Mutating a nanobody against a cation transporter

The target is a cation transporter, possibly a single domain of it: MQNQYRLGVSKVNLVTRKLKLRLIEPPTLQQAVEEIDQLYGLNSVAFDDNKKMLRLAYDASRIGIEDVEAILTKQGMTIDQGWWNRAKEEHYRFVDQNIKDNAAKEPWSCH

The starting nanobody, numbered sequentially along its chain: QVKLEESGGGLVQAGGSLRLSCAASERTDSILVMAWFRQAPGAEREFVAVIFLASGVTYYADSVKGRFTISRDNAKVTVYLQMNNLKREDTAVYFCAVSLDDPIEIDEDEFDYWGQGTQVTVSS

Here is the predicted structure of the unmutated complex.
Amino acid sequence: MQNQYRLGVSKVNLVTRKLKLRLIEPPTLQQAVEEIDQLYGLNSVAFDDNKKMLRLAYDASRIGIEDVEAILTKQGMTIDQGWWNRAKEEHYRFVDQNIKDNAAKEPWSCH
Amino acid sequence: QVKLEESGGGLVQAGGSLRLSCAASERTDSILVMAWFRQAPGAEREFVAVIFLASGVTYYADSVKGRFTISRDNAKVTVYLQMNNLKREDTAVYFCAVSLDDPIEIDEDEFDYWGQGTQVTVSS
């Protein structure tokens, strides 16, 4: 099966992320998901209420996990601070930055 | 289907060292996370160490921190567990595990493929 990607999303830059959240208020969560969904380069966002987990897919040349975290913090939500989530966030930032660095090396960007 | 082959187990005196290896049989662009778990006789399988292959980010169980080091060789799709200052409570069968997806939690249910295990026995 082929899936279509949103405008501004390239398959070679697409990453998926899972963030476990705390302090989830229903109106604030809906506002955060809607704001995240409008980021240029976002492909999908969904919340799993059973696992309290935000599932994301985005083009990492355009968006980083920090952009998503900023929206969550603005809406008053807290990401789970357990050791595993911190390790995952460190890994996500590393991968996002590598993709951004590779995208900046394209020939047309050398002026 | 990923097949995992552990090696390096054996009998060692307390205070000694061992190095475990785990080699994956398939190309690794789909493997995100590799981990070691262990199971002592009569106990449940427990987490030991984990590494993200792309970034090298690691995490350890408190009981092994400072004594064990997980590392990778991405060219061979191989991870290692360097075990120093071994104690009798480290005696267990050690299992390598891989996840093709991001684990939400660090537990065995989040890992897709497992090795057969290698025995580590620490004597006095």
């Amino acid at each position: 099966m082929q899936n279509q990607y949103r405008l501004g999303v390239s398959k070679v830059n697409l990453v998926t992320r899972k963030l476990k959240l705390r302090l989830i208020e229903p109106p604030t969560l809906q506002q955060a998901v809607e704001e995240i969904d409008q980021l240029y380069g976002l492909n999908s966002v969904a919340f799993d209420d059973n696992k309290k987990m935000l599932r994301l897919a985005y083009d990492a040349s355009r968006i980083g996990i920090e952009d998503v975290e900023a929206i969550l913090t603005k809406q008053g939500m807290t990401i789970d601070q357990g050791w595993w989530n911190r390790a995952k966030e460190e890994h996500y930032r590393f991968v996002d930055q590598n993709i951004k660095d590779n995208a900046a090396k394209e020939p047309w960007s050398c002026h | 289907q990923v097949k995992l082959e552990e090696s390096g187990g054996g009998l060692v005196q307390a205070g000694g060292s061992l190095r475990l290896s785990c080699a994956a049989s398939e190309r690794t662009d789909s493997i995100l996370v590799m981990a070691w778990f262990r199971q002592a006789p009569g106990a449940e399988r427990e987490f030991v160490a984990v590494i993200f292959l792309a970034s090298g980010v690691t995490y350890y169980a408190d009981s092994v921190k400072g004594r064990f080091t997980i590392s990778r060789d991405n060219a061979k799709v191989t991870v290692y567990l360097q075990m120093n200052n071994l104690k009798r409570e480290d005696t267990a069968v050690y299992f390598c595990a891989v996840s093709l997806d991001d684990p939400i939690e660090i537990d065995e249910d989040e890992f897709d493929y497992w090795g057969q295990g290698t025995q580590v026995t620490v004597s006095s």

All structures and effects on binding described here are computed predictions rather than measurements.

When S55Y is introduced into the starting design, predicted binding declines. In the binder's CDR2, S55 hydrogen-bonds to target H91 and rests against H91 and F94, both in a helix. Tyrosine gives these up, reaching instead to V95 and hydrogen-bonding to N98, while binder V57 loses target A87. The ring seems too large for the serine's place, and the starting sequence remains the working design.

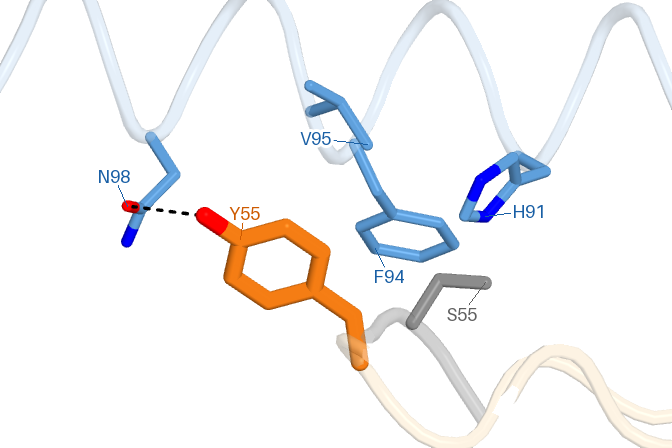
S55Y near target H91, F94, V95 and N98, with the old side chain in gray, the new one in orange and target residues in blue. Only one of the repeated predictions is pictured each time, with dashes for its possible hydrogen bonds; the text counts only contacts that most of the models share.

Carrying I106L in CDR3, the binder is predicted to bind better than the working design. Both isomers lie against target W84, a large aromatic surface suited to hydrophobic partners. Binder Y59 now also reaches W84, though F52 loses target A87. Leucine branches farther from the backbone, which may let the side chains settle better around the tryptophan. I106L joins the working design.

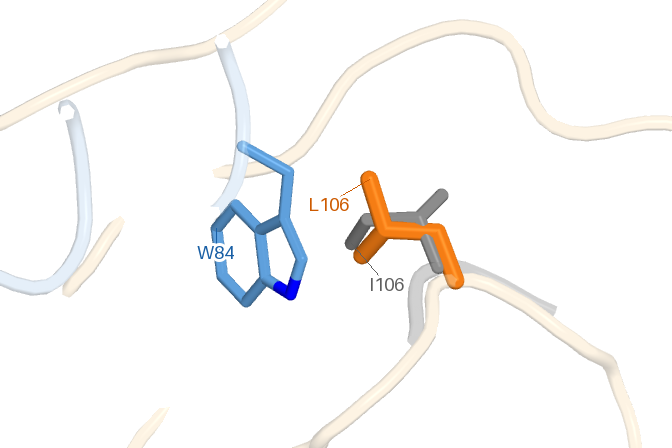
I106L beside target W84.

The prediction for S55V is severely impaired binding compared with the working design. The variant has no reliable pose, so its contacts cannot be read. Valine lacks the hydroxyl that serine offers target H91 and adds a branch beside the backbone, and either could matter. S55 stays.

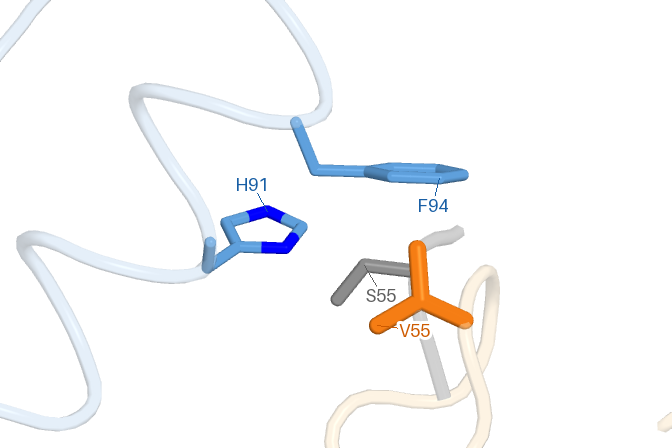
S55V with target H91 and F94.

Were the binder to take on S55W, the expected result would be a large loss of binding. Here too, the complex cannot be modelled with confidence. Tryptophan is probably too bulky for the spot serine occupies against target H91 and F94, and the mutation is dropped.

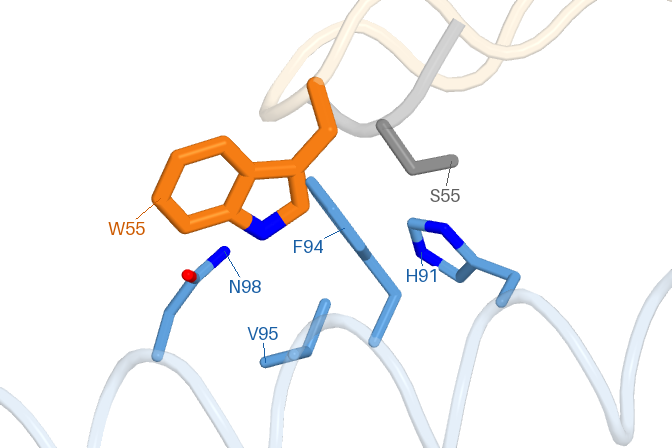
S55W with target H91, F94, V95 and N98.

If you make F52Y in CDR2, predicted binding stays about where it is. Either ring sits against target W84, K88 and H91, and the added hydroxyl finds no hydrogen-bond partner on the target. In CDR3, I104 picks up target K20 while D102 lets go of K18. The ring appears to be what counts, and the working design keeps F52.

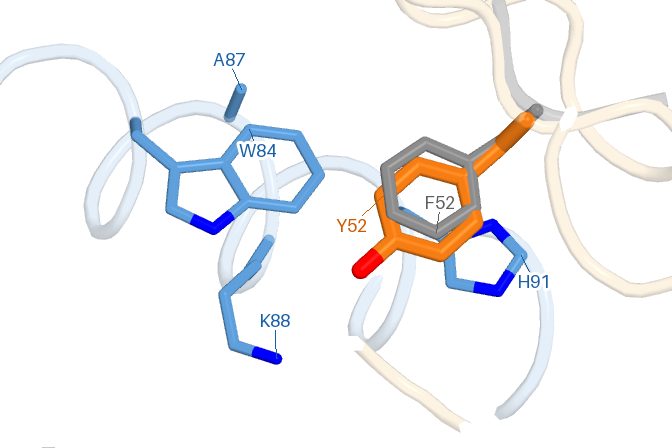
F52Y with target W84, A87, K88 and H91.

V57N in CDR2, compared with the working design, produces much looser binding in the model. Valine nestles against target A87, E90 and H91, whereas asparagine only grazes the last two. Binder F47 and Y59 find new contacts, including a hydrogen bond from Y59 to target E90, but S55 stops packing on H91, and Y59 and the I104 backbone lose W84. A polar amide seems a poor substitute for a compact hydrophobic group here, so V57 stays.

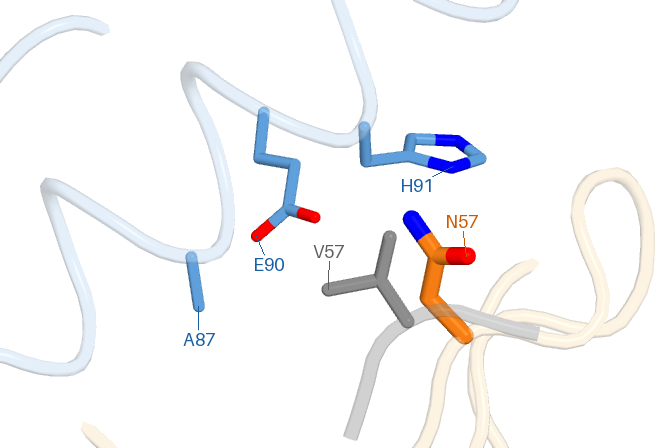
V57N with target A87, E90 and H91.

When F52S is introduced, predicted binding falls sharply, and no dependable pose emerges. Serine is too short to span target W84, K88 and H91 as phenylalanine does. Since tyrosine is tolerated, the likely cause is the missing aromatic ring. The mutation is discarded.

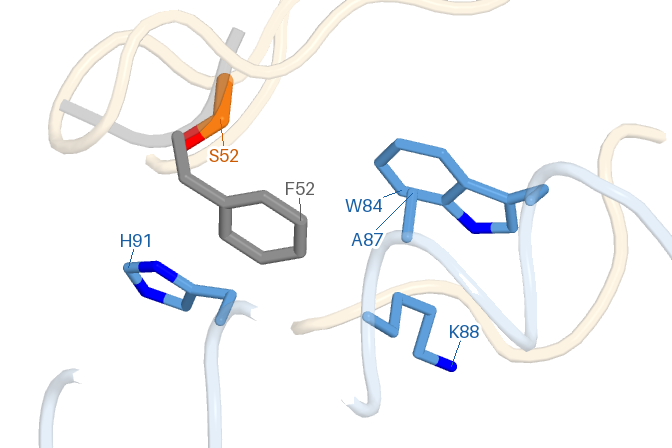
F52S with target W84, A87, K88 and H91.

Carrying S55E, the binder is expected to bind worse than the working design. Glutamate preserves the hydrogen bond to target H91 and the packing on H91 and F94. Nearby, however, binder V57 comes away from A87, E90 and H91, while F52 and Y59 move onto A87 and F47 onto W83. The longer, charged side chain may keep its own contacts at its neighbor's expense. Serine is retained.

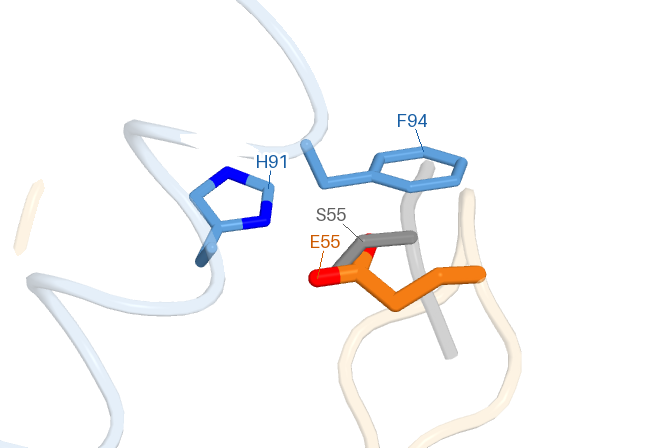
S55E with target H91 and F94.

The prediction for E105D in CDR3 is essentially unaltered binding. Glutamate forms a salt bridge with target K20, while the shorter aspartate loses it and merely brushes W84. That bridge evidently adds little in this pose, perhaps because water competes well for charged groups. The working design keeps E105.

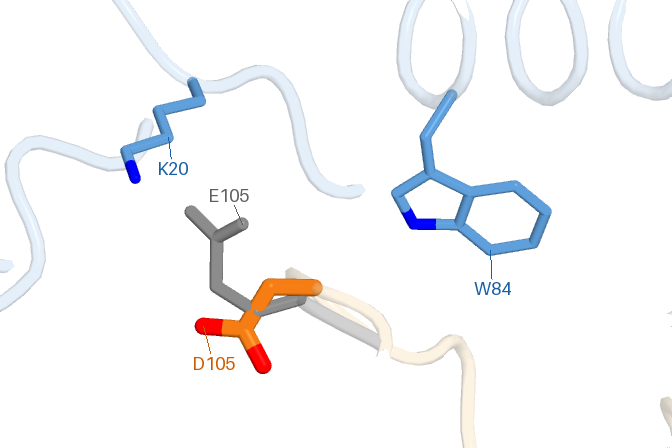
E105D with target K20 and W84.

Were the binder to take on V57G, the modelled result would be a large loss of binding. Glycine has no side chain to lay against target A87, E90 and H91, and makes no lasting contact. Binder F52 and Y59 gain A87 and F47 gains W83, but as with asparagine, S55 stops packing on H91, and Y59 and the I104 backbone lose W84. Valine, which stays, thus seems to help seat its neighbors too.

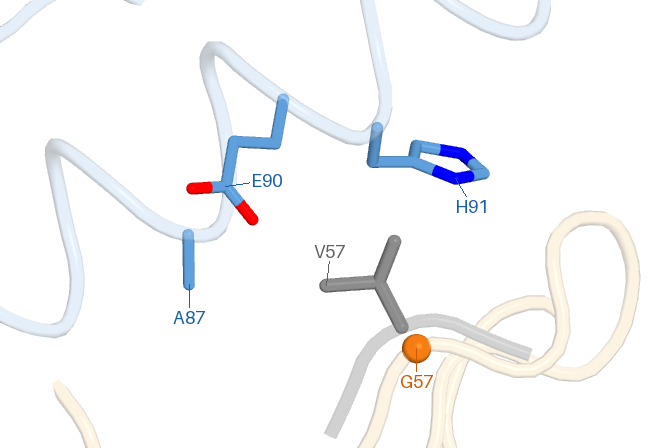
V57G with target A87, E90 and H91.

If you make S55P, predicted binding goes down steeply, leaving no trustworthy pose. Proline removes the hydroxyl that can bond to target H91 and restricts the backbone, possibly distorting CDR2. With aromatic, branched and acidic replacements also faring worse, this position appears to suit a small polar residue, and S55 remains.

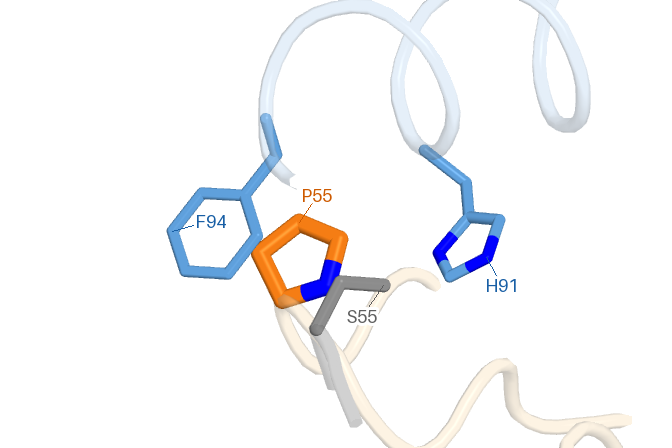
S55P with target H91 and F94.

P103A in CDR3, set against the working design, produces tighter computed binding. Proline lies on target W84 and hydrogen-bonds through its backbone to W84 and K88. Alanine sits somewhere else, against T16 and R17 on a target strand. Binder D101 trades its salt bridge with K18 for a hydrogen bond to T16, and D102 leaves K18 for a salt bridge with R17 and a hydrogen bond to H91. Removing the proline ring plausibly frees the loop to find a better arrangement. P103A joins I106L in the working design.

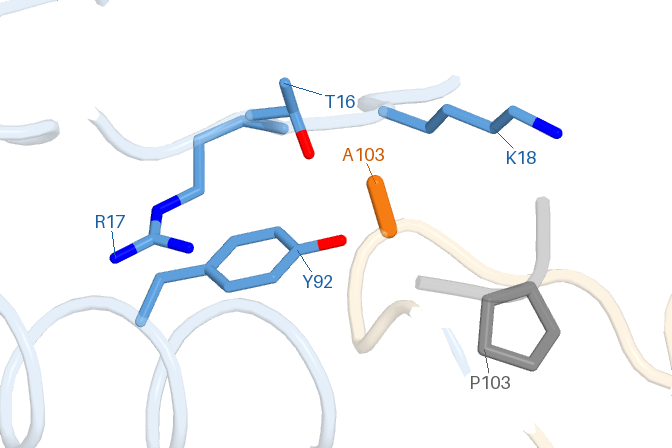
P103A with target T16, R17, K18 and Y92, the old binder laid onto the new pose.

When V57P is introduced into this working design, predicted binding declines. Proline touches target A87, E90 and H91 just as valine does, and binder F52 even gains A87, so the contacts do not explain the drop. Nonpolar bulk may preserve the packing while the ring strains the backbone. V57 is kept.

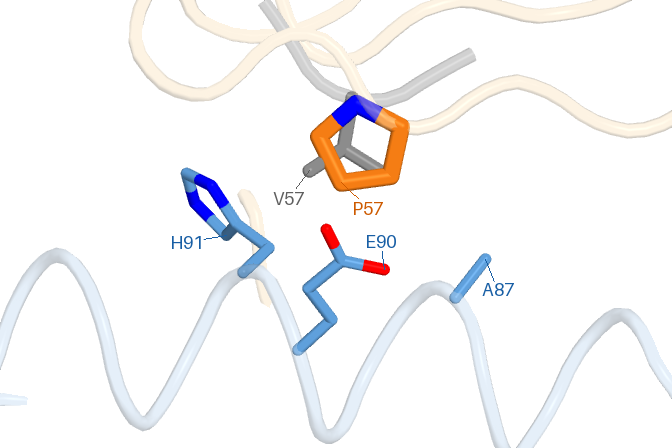
V57P with target A87, E90 and H91.

Carrying I104V in CDR3, the binder is predicted to bind much like the working design. Valine is one carbon smaller but still lies against target W84, and the backbone hydrogen bond between binder D102 and target Y92 disappears at no evident cost. Either branched hydrophobic residue seems adequate, and I104 stays.

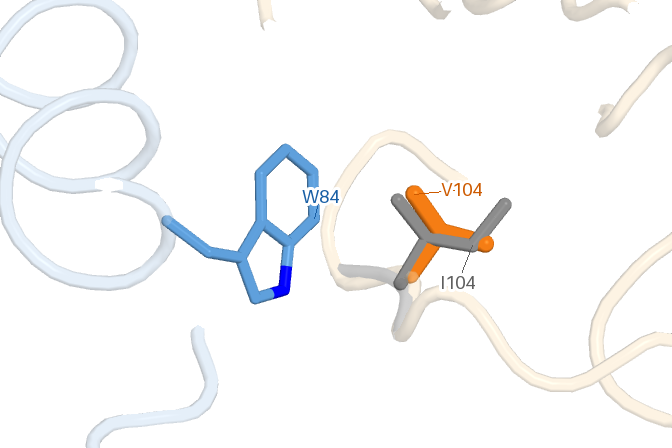
I104V beside target W84.

The prediction for A103E is impaired binding. Alanine fits against target T16 and R17, while glutamate touches T16 and K18 without forming a salt bridge. Binder D101 loses its hydrogen bond to T16, D102 its backbone bond to Y92, and F52 its contact with K88. Despite the positive charges nearby, a long acidic side chain appears to disturb the arrangement that small alanine allows. A103 remains.

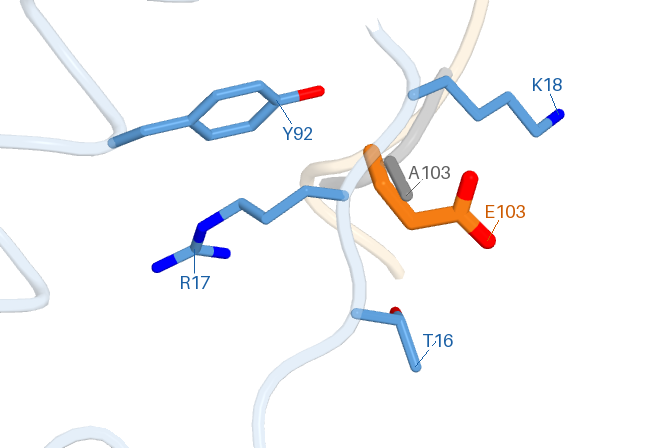
A103E with target T16, R17, K18 and Y92.

Were the binder to take on S30G, the expected result would be no real change in binding. This CDR1 position makes no steady contact with the target as either serine or glycine, so there is little to gain or lose. The working design keeps S30.

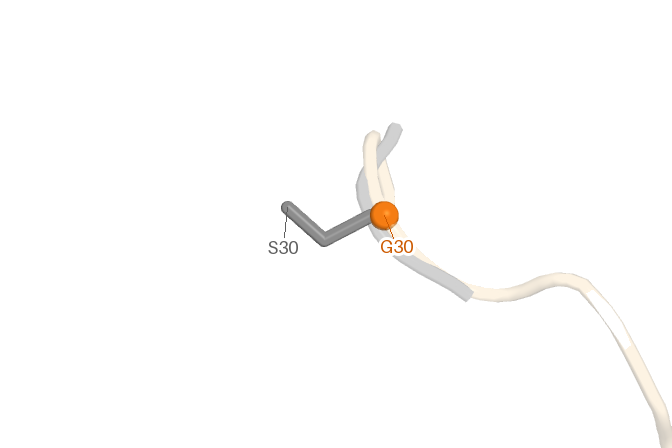
S30G, with no target residue close enough to be drawn.

If you make E105R, predicted binding goes down. In the pose adopted since P103A, binder E105 rests on target M53, hydrogen-bonds to W84 and forms a salt bridge with K88. Arginine keeps M53, loses both polar links, and packs against K51, bringing like charges together. New contacts from binder A103 to K18 and from the I104 backbone to K88 do not compensate. Aspartate was tolerated earlier, so these lysine-rich surroundings probably favor a negative charge. E105 stays.

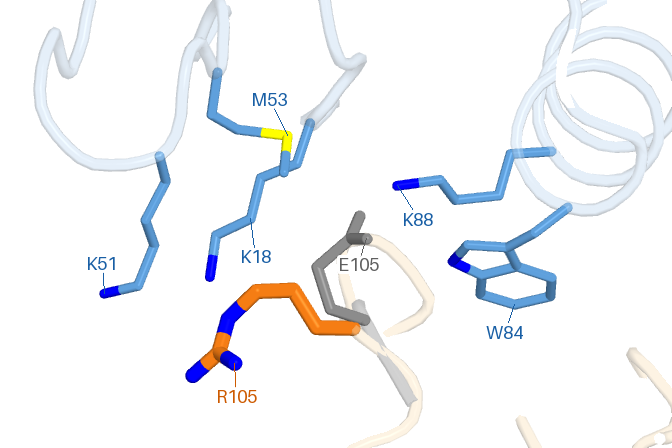
E105R with target K18, K51, M53, W84 and K88.

D101Q in CDR3, compared with the working design, produces about equivalent predicted binding. Aspartate hydrogen-bonds to target T16, which glutamine only skims. Neither that bond nor the charge seems essential in this pose, and the mutation is not adopted.

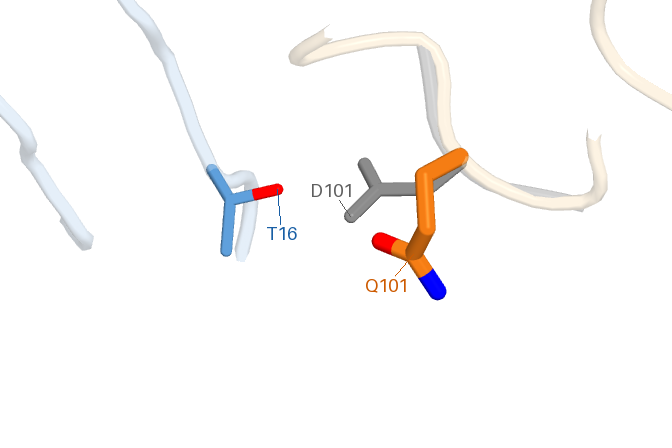
D101Q beside target T16.

The best design overall carries P103A+I106L and is predicted to bind far better than the start, with a confidently modelled interface: QVKLEESGGGLVQAGGSLRLSCAASERTDSILVMAWFRQAPGAEREFVAVIFLASGVTYYADSVKGRFTISRDNAKVTVYLQMNNLKREDTAVYFCAVSLDDAIELDEDEFDYWGQGTQVTVSS

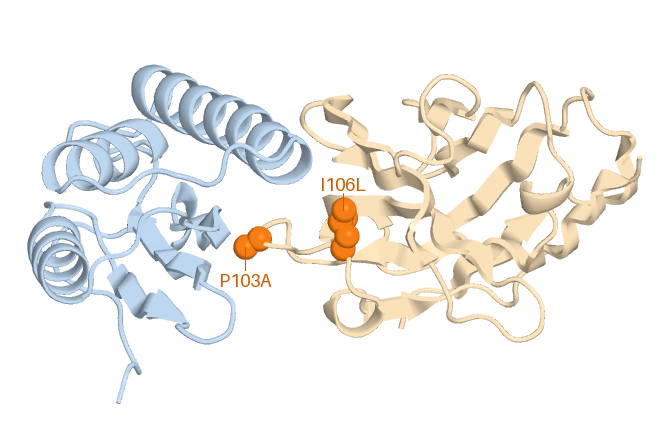
The whole final complex, with the target in pale blue, the binder in pale orange and the side chains that differ from the start as orange spheres.

The predictions favor a binder that covers the target's helical face from W83 to F94. Target W84 is the hydrophobic hub, surrounded by binder V50, F52, Y59, I104 and L106, with leucine preferred to isoleucine at 106 and valine acceptable at 104. In CDR2, the favored residues are an aromatic ring at 52 across target W84, K88 and H91, a small serine at 55 that hydrogen-bonds to H91, and a compact hydrophobic valine at 57 against A87, E90 and H91.

In CDR3, the predictions favor alanine at 103 against target T16 and R17, with acidic residues meeting the target's positive charges: binder D102 with R17, E105 with K88 and E110 with K18, although the pairings of D102 and E110 are not tested directly. Binder positions 30 and 101 tolerate the changes tried. The choices to avoid are losing the ring at 52, larger or nonpolar residues at 55, asparagine, glycine or proline at 57, proline or glutamate at 103, and a positive charge at 105.